# Antibody Fv design against a MarR family regulator

The target is a MarR family EPS-associated transcriptional regulator from Comamonadaceae. The site spans a helical face, short strands and the loop between those strands.

Target sequence: MASRHSDLAEDLHFRVLRLLQEHPDLSQRELAAKLGVSNGKLHYCMKALIEKGLVKLGNFANSKHHLGYAYLLTPKGIAQKARMTSNFLRRKMAEYEALQAEITGLQRELKTQAEAPAKKSARGAQ

Starting Fv: VH: QVQLQQSGPRLVRPSQTLSLTCAISGDSISSSSSAWSWIRQSPSRGLEWLGRTFYFKKWGNDYAVSVKSRITVNPDTSRNQFTLQLNSVTPEDTALYYCARMSSLNSDGVWTAFDYWGQGTLVTVSS VL: QSALTQPASVSGSPGQSITISCTGTSSNIGITDLVNWYQQHPDKAPKVLLYEVSKRPSGVSSRFSGSKSGNTASLTISGLQAEDQADYHCSSLDRSKQIVFGGGTKLTVL

Computed backbone of the complex, before any changes:
């Protein structure tokens, strides 16, 4: 229970850090939309990342984006994101494997129905 | 070398539009490394940033929330100047108005500090 | 109504060091190093004194130094001189990418 709650919080922090590094020009509303979370949840997450010294508001310019100011990863934030990458990947691989197993199971059920539809056991449901 | 010269009326009646002009010499208003701002100063509120205009691929603006509904800041590239229009003024808008350049000052970013200021224009709003 | 809180006045004698505080919140000073100090003599426009917390523009004496801890920025003037008598304003970027100022501090040199 605590491990799963901690993993979900760490996954959101990682995804926010990753999106900020890739798309420093996004507003907090745009970040929330891309992550599928409420604006309030994103605000709380950003506050936590800033309090940890992983993110700061700073000057930003590049040839692709017109922003004078943006939320940027600090050197500590870049390092923390790097440390979080293997754990995030491991959790996503586990989710992929679970989904793949579910899909495979459903595909077998359809094939079984197609091969013996007339005599399909009425008692097989339990 | 960079100089900002302000002009405009010093008395404006309530409900009318305050209009000021800032002429730039020693720099280009179209410089993508700078933003051009209006700031006002009053005894009751101190310094208050009002808004800016800037050029990056196209002209943009940012305005302070407190005046966003009433303010316009426009560039005039042919005269190398920019203007402030503040609509529907009240006596609360009485202040010393400055134009200022915001520049990088050897920062990695573009808009770090107000390094050049106009001389100031005291604008009184009264009937 | 200033977003940043400064003492209204400070005083010191020539040769002393004084410190002017600028206290904001986790929505401005606490989230950025874009915190500046401006010096303003009577009847003059402000002049940038420090930028990005502690950096001095060319021509600003090393007697002026700055720091930041948490939500508070500080300007320290060492070796106080008569010409330092002026108003001092802090500014910060806030999380809405607006520029906010302190109320200003009048420094009197005794």
């Amino acid at each position: 229970m605590a491990s799963r709650h901690s993993d979900l919080a760490e996954d959101l922090h990682f995804r926010v850090l990753r999106l900020l590094q890739e798309h420093p020009d996004l507003s907090q509303r745009e970040l929330a939309a891309k992550l599928g979370v409420s604006n309030g949840k994103l605000h709380y997450c950003m506050k936590a990342l800033i309090e940890k010294g992983l993110v700061k508001l700073g000057n930003f310019a590049n040839s692709k984006h017109h922003l004078g100011y943006a939320y940027l990863l600090t050197p500590k934030g870049i390092a923390q994101k790097a440390r979080m990458t293997s754990n995030f990947l491991r959790r996503k691989m586990a989710e992929y494997e679970a989904l793949q197993a579910e899909i495979t199971g459903l595909q077998r059920e359809l094939k079984t129905q197609a091969e013996a539809p007339a005599k399909k056991s009425a008692r097989g449901a339990q | 070398q960079v100089q900002l010269q302000q002009s405009g009326p010093r008395l404006v009646r309530p409900s009318q539009t305050l209009s000021l002009t800032c002429a730039i010499s020693g720099d280009s208003i179209s410089s993508s490394s700078s933003a051009w701002s209006w700031i006002r100063q009053s005894p009751s509120r101190g310094l208050e940033w009002l808004g800016r205009t800037f050029y990056f691929k196209k002209w943009g603006n940012d305005y302070a929330v407190s005046v966003k509904s009433r303010i316009t800041v426009n560039p005039d590239t042919s005269r190398n100047q920019f203007t402030l229009q503040l609509n529907s003024v009240t006596p609360e808008d009485t202040a010393l108005y400055y134009c200022a350049r915001m520049s990088s000052l050897n920062s990695d970013g573009v808009w770090t500090a107000f390094d050049y200021w106009g001389q100031g224009t005291l604008v009184t709003v009264s009937s | 109504q200033s977003a940043l809180t400064q003492p209204a006045s400070v005083s010191g004698s020539p040769g002393q060091s004084i410190t002017i505080s600028c206290t904001g919140t986790s929505s401005n000073i606490g989230i950025t190093d874009l915190v500046n100090w401006y010096q303003q003599h009577p009847d003059k426009a402000p002049k940038v004194l420090l930028y990005e917390v502690s950096k001095r523009p060319s021509g600003v004496s090393s007697r002026f130094s700055g720091s930041k801890s948490g939500n508070t920025a500080s300007l320290t003037i060492s070796g106080l001189q008569a010409e330092d008598q002026a108003d001092y304003h802090c500014s910060s970027l806030d999380r809405s990418k607006q520029i906010v100022f302190g109320g200003g501090t009048k420094l009197t040199v005794l």

All structures and binding effects described here are computed predictions, not measurements. Binder residues carry H: (heavy) or L: (light) and are numbered sequentially along each chain; target residues have no prefix.

Initially, H:Trp111, L:Leu34, L:Leu93 and L:Lys97 gather around Tyr69, while L:Ile31 and L:Thr32 hydrogen-bond to the Leu57 backbone. Each mutant is built on and compared with the baseline, the best design so far.

## H:Lys57His/H:Trp111Val

Taken together, these replacements appear to disfavor binding in the model. In the baseline, H:Lys57 only grazes Lys64, whereas H:Trp111 in CDR-H3 lies against His66, Gly68 and Tyr69. The mutant cannot be placed reliably, but valine is probably too small to cover that surface.

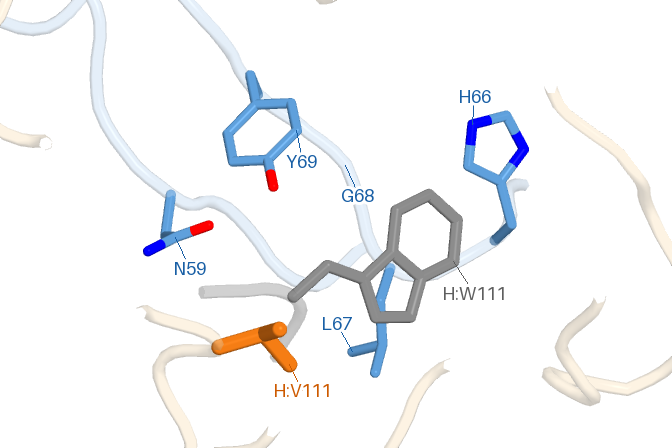
H:Trp111Val beside His66, Gly68 and Tyr69, with the old side chain gray, the new one orange and target residues blue. The close-ups each come from a single predicted structure, whose polar contacts are dashed; the text goes by what most predictions agree on, which may be fewer bonds.

## H:Gly109Ser/L:Thr32Asn

This pair makes predicted binding weaker. H:Gly109 just brushes Asn59, while L:Thr32 in CDR-L1 both rests on Leu57 and bonds to its backbone. Asparagine may not manage both jobs, though there is no dependable mutant structure to check.

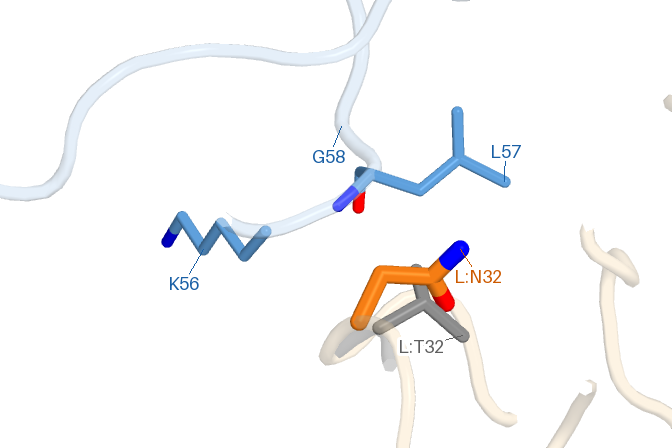
L:Thr32Asn overlaid on the baseline pose, near Lys56, Leu57 and Gly58.

## H:Gly109Leu/L:Leu93His

This mutant is expected to bind far more weakly than the baseline. L:Leu93 in CDR-L3 sits against Leu57 and Tyr69, a largely nonpolar patch that may suit polar histidine poorly. The new contacts are uncertain, and H:Gly109Leu could also contribute.

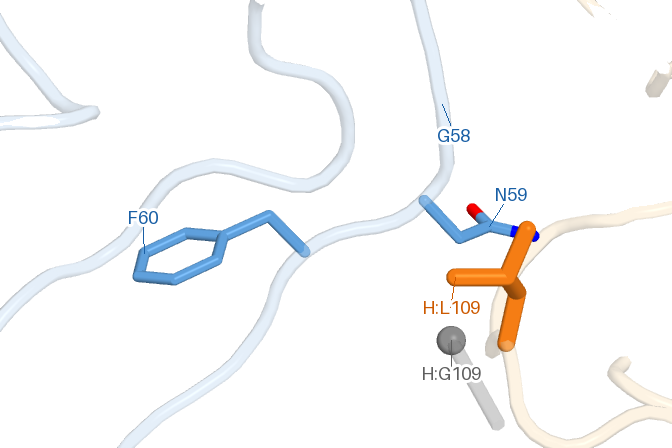
H:Gly109Leu overlaid on the baseline pose, near Gly58, Asn59 and Phe60.

## L:Leu34His/L:Leu93Phe

When these replacements enter the baseline, modelled binding is greatly weakened. Both leucines touch Tyr69, and L:Leu34 also covers Gly58 and Asn59. No clear binding arrangement emerges; flat, rigid rings may fit here less well than branched aliphatic chains.

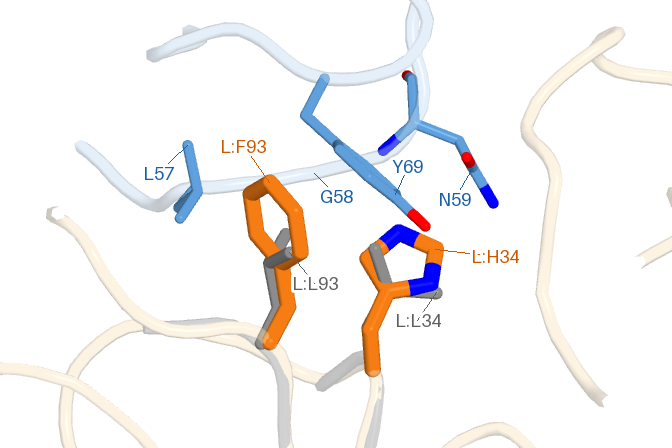
L:Leu34His/L:Leu93Phe overlaid on the baseline pose, with Leu57, Gly58, Asn59 and Tyr69.

## H:Gly109Ser/L:Leu93Pro

Relative to the baseline, this pair is predicted to strongly disfavor complex formation. Proline lacks leucine's reach toward Leu57 and Tyr69 and could distort CDR-L3, although the mutant's placement is unresolved. H:Gly109Ser fares less badly with its earlier partner, which casts suspicion on the proline.

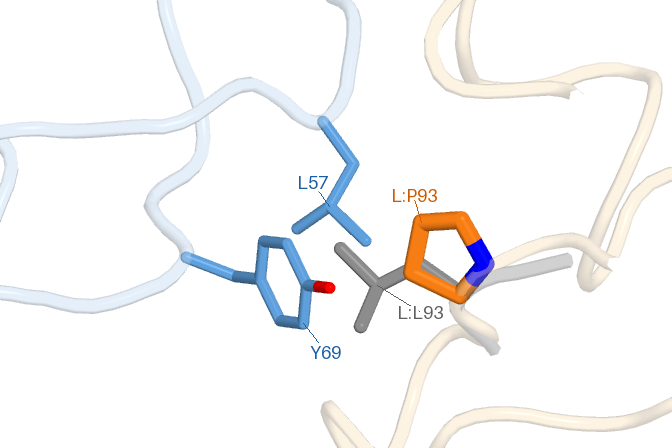
L:Leu93Pro beside Leu57 and Tyr69.

## H:Trp111His/L:Arg95Asn

In silico, this mutant's affinity declines sharply. Histidine offers less surface than the indole lying on His66, Gly68 and Tyr69. L:Arg95 bonds to Tyr71 through its backbone, which asparagine could in principle still do. Losing tryptophan thus seems the likelier cause, but no trustworthy complex confirms it.

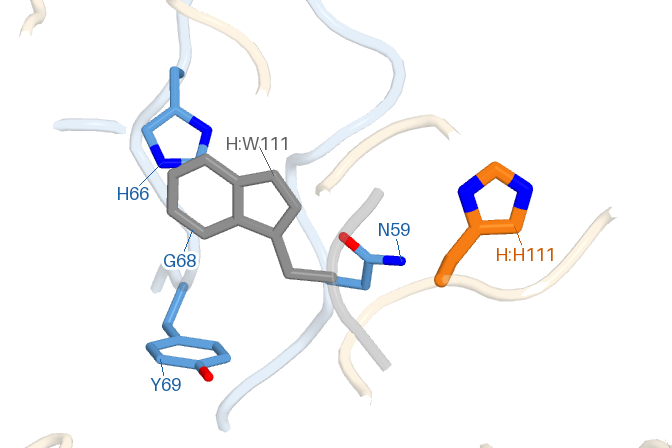
H:Trp111His with Asn59, His66, Gly68 and Tyr69.

## H:Met102Gly/H:Asn106Ser

As a pair, these CDR-H3 replacements are predicted to disfavor binding heavily. The contacts do not explain it: H:Met102 scarcely reaches Tyr69, H:Asn106 has no lasting partner, and the mutant's position is uncertain. The original residues may support the loop's shape.

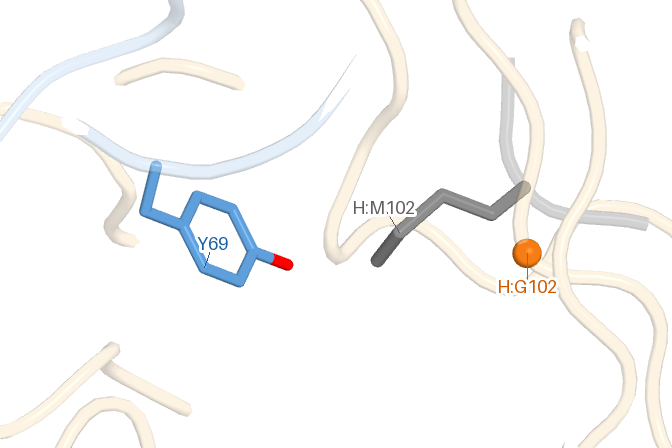
H:Met102Gly near Tyr69.

## L:Ser26Met/L:Arg95Phe

These replacements make predicted binding stronger. L:Phe95 keeps the backbone bond to Tyr71, adds one to Gln28, and settles against Gln28, His43, Met46, Lys47 and Ile50. In CDR-L1, L:Met26 reaches Ile50, where serine makes no stable contact.

Covering this helical face with nonpolar side chains plausibly outweighs the loss of a salt bridge between L:Asp33 and Lys56. Both replacements are carried forward, the first change to the baseline.

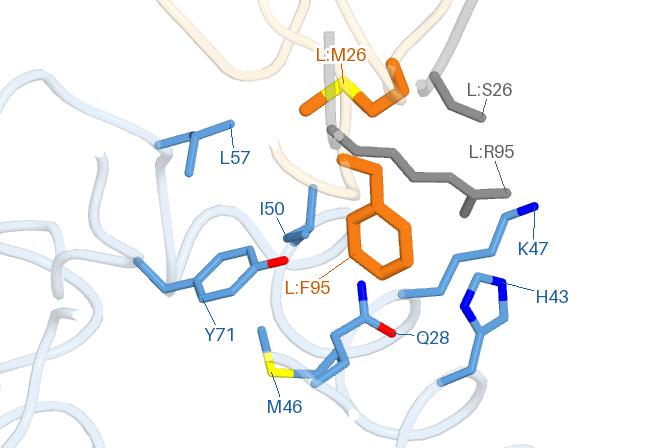
L:Ser26Met/L:Arg95Phe with Gln28, His43, Met46, Lys47, Ile50 and Tyr71.

## H:Phe56Tyr/H:Trp111Val

This mutant is expected to bind more weakly than the new baseline. In CDR-H2, H:Tyr56 keeps His65 and trades Leu67 for His66. H:Val111 loses tryptophan's hold on Leu67, Gly68 and Tyr69, the Fv shifts, and neighboring H:Val110 lets go of Asn59 and Leu67. This again suggests a need for a large ring at H:111.

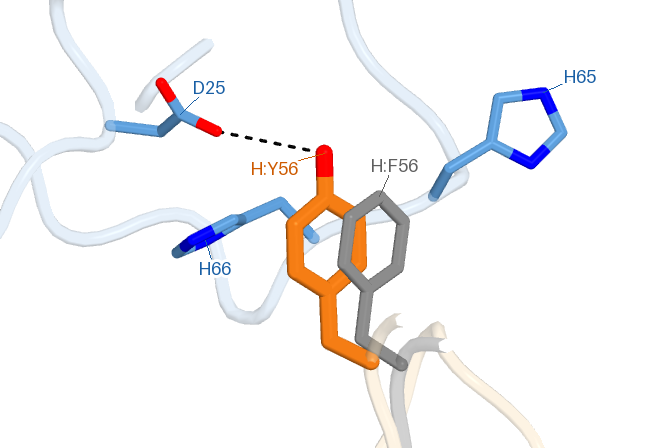
H:Phe56Tyr near Asp25, His65 and His66, with the old binder overlaid on the new pose.

## H:Gly109Asn/H:Trp111Tyr

With this pair introduced, computed binding is weakened. H:Asn109 gains packing against Asn59, but H:Thr112 loses its hydrogen bond there. H:Tyr111 retains Leu67 and the backbone bond to Tyr69, yet leans toward His66 instead of covering Gly68 and Tyr69. Aromatic character alone may not substitute for the indole's shape.

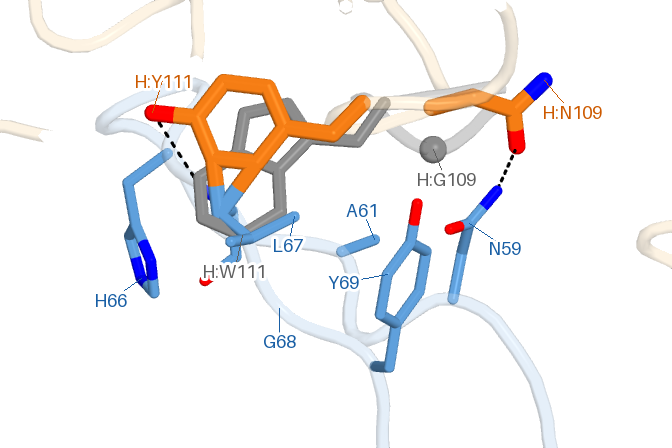
H:Gly109Asn/H:Trp111Tyr with Asn59, His66, Leu67, Gly68 and Tyr69.

## H:Asp108Tyr/L:Phe95Thr

Against the baseline, these replacements seem to disfavor the modelled complex severely. H:Asp108 only skims Ala61, whereas L:Phe95 spreads across the helix from His43 to Ile50. Threonine probably cannot fill that space, though without a credible mutant structure the added tyrosine cannot be cleared.

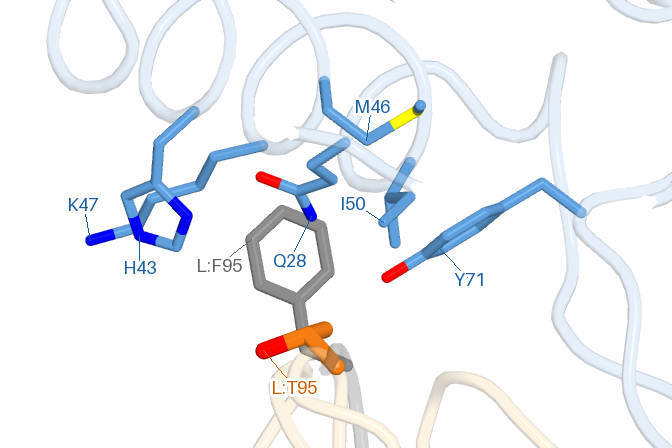
L:Phe95Thr with Gln28, His43, Met46, Lys47, Ile50 and Tyr71.

## H:Phe56Tyr/L:Ile31Ser

In silico, affinity improves over the baseline. H:Tyr56 keeps Leu67, exchanges His65 for His66 and hydrogen-bonds to the Ser63 backbone. L:Ser31 gives up isoleucine's packing on Ile50, Lys56 and Leu57 but preserves the main-chain bond with Leu57, suggesting that bulk is dispensable there.

Elsewhere, H:Val110 pairs with the Phe60 backbone and L:Met26 reaches Glu51, while L:Lys97 leaves Leu57. Neither replacement can be credited alone, and both join the baseline.

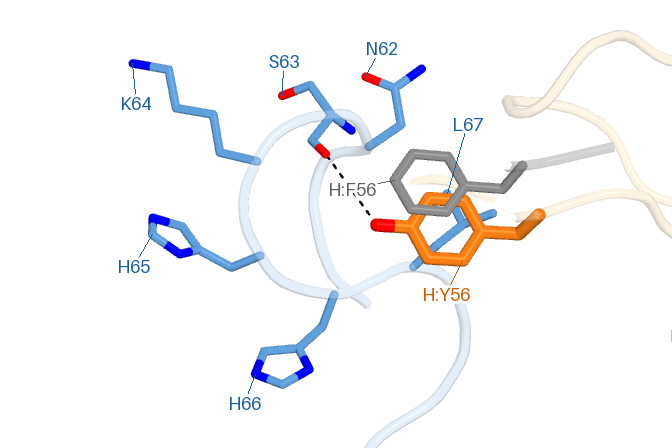
H:Phe56Tyr beside the target loop from Asn62 to Leu67.

## H:Gly109Arg/L:Ser27Thr

Together, these replacements appear to favor binding in the model. Where glycine makes only glancing contact, H:Arg109 lies along Asn59, Phe60 and Ala61 and bonds to the Asn59 backbone. Its long, polar-tipped chain plausibly suits this partly nonpolar loop. L:Thr27 meets Lys47, whereas serine merely brushes Leu57.

H:Asp108 also gains a main-chain bond with Asn62, although H:Tyr56 loses its bond to Ser63. This mutant becomes the baseline.

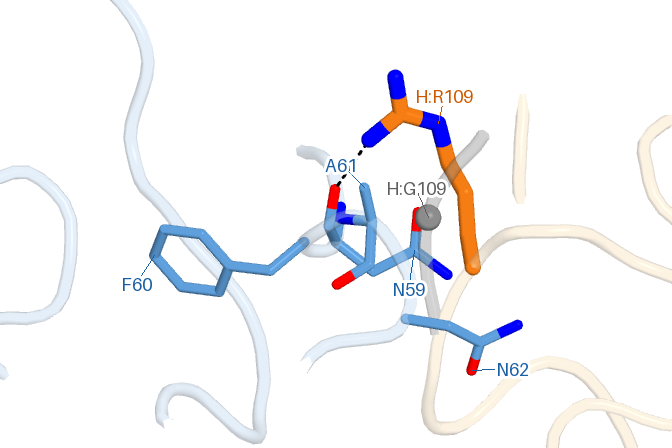
H:Gly109Arg with Asn59, Phe60, Ala61 and Asn62.

## L:Met26Lys/L:Lys97Val

This pair makes predicted binding much weaker. L:Lys26 still touches Glu51 but loses Ile50. In CDR-L3, L:Lys97 bonds to the backbones of Asp25, Leu26 and Tyr69 and runs along Tyr69, Ala70 and Tyr71; valine, short and without an amino group on its side chain, keeps only the Tyr69 packing.

The Fv shifts, breaking the bonds from H:Asp108 to Asn62 and from H:Arg109 to Asn59. New bonds from L:Ser96 to Gln28 and His43 apparently do not compensate.

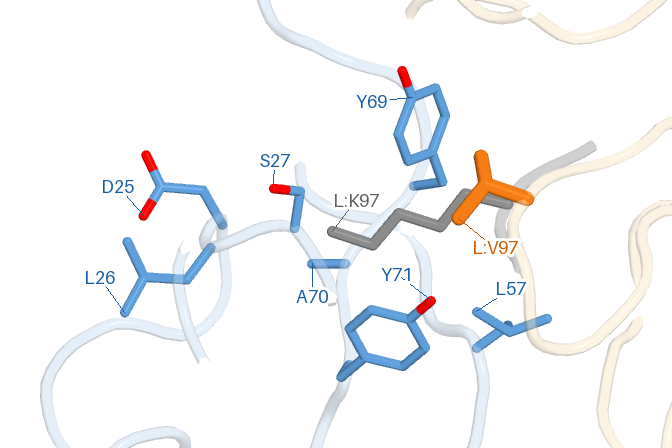
L:Lys97Val with Asp25, Leu26, Tyr69, Ala70 and Tyr71.

## L:Met26Ser/L:Phe95Gln

This mutant is expected to show far weaker binding than the baseline. L:Met26 and L:Phe95 both cover Ile50, and the ring also reaches His43, Met46, Lys47 and Leu57. No well-defined complex results, but polar substitutes presumably forfeit that hydrophobic packing. The baseline stands.

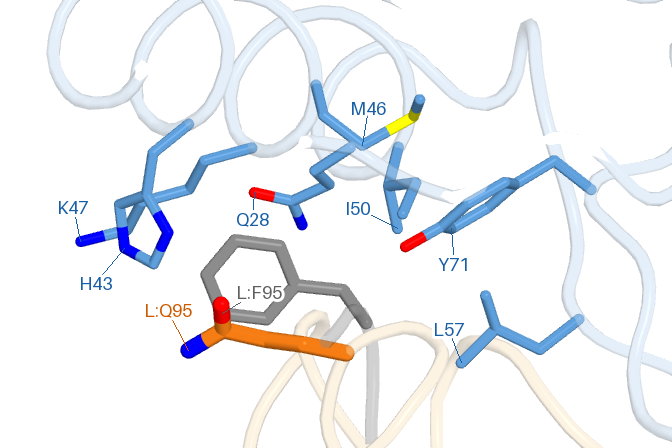
L:Phe95Gln overlaid on the baseline pose, with His43, Met46, Lys47, Ile50 and Leu57.

## The resulting design

The best design carries H:Phe56Tyr/H:Gly109Arg/L:Ser26Met/L:Ser27Thr/L:Ile31Ser/L:Arg95Phe. It is predicted to bind far better than the starting Fv, with a confidently modelled interface.

Final Fv: VH: QVQLQQSGPRLVRPSQTLSLTCAISGDSISSSSSAWSWIRQSPSRGLEWLGRTFYYKKWGNDYAVSVKSRITVNPDTSRNQFTLQLNSVTPEDTALYYCARMSSLNSDRVWTAFDYWGQGTLVTVSS VL: QSALTQPASVSGSPGQSITISCTGTMTNIGSTDLVNWYQQHPDKAPKVLLYEVSKRPSGVSSRFSGSKSGNTASLTISGLQAEDQADYHCSSLDFSKQIVFGGGTKLTVL

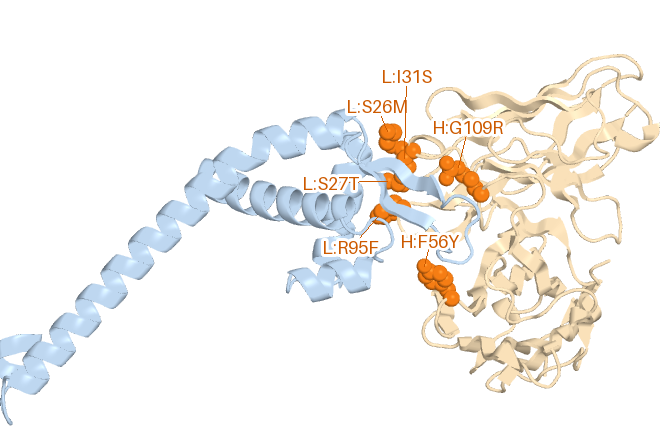
The whole final complex, with the target pale blue, the binder pale orange and side chains that differ from the start as orange spheres.

## What the target wants from a binder

The predictions favor a hydrophobic center around Leu57 and Tyr69, built from tryptophan at H:111 and leucines at L:34 and L:93. On the helical face around Ile50, they favor an aromatic ring at L:95 together with a flexible nonpolar chain at L:26.

Around that center, the favored designs hydrogen-bond to the target's backbone through lysine at L:97, threonine at L:32, arginine at H:109 and tyrosine at H:56. A small residue appears sufficient at L:31, which bonds through its main chain.

The predictions argue against smaller side chains at H:111, rings or proline in place of the central leucines, polar residues at L:26 and L:95, a short nonpolar chain at L:97, and glycine at H:102. Because every replacement is tested with a partner, these single-position preferences remain inferences.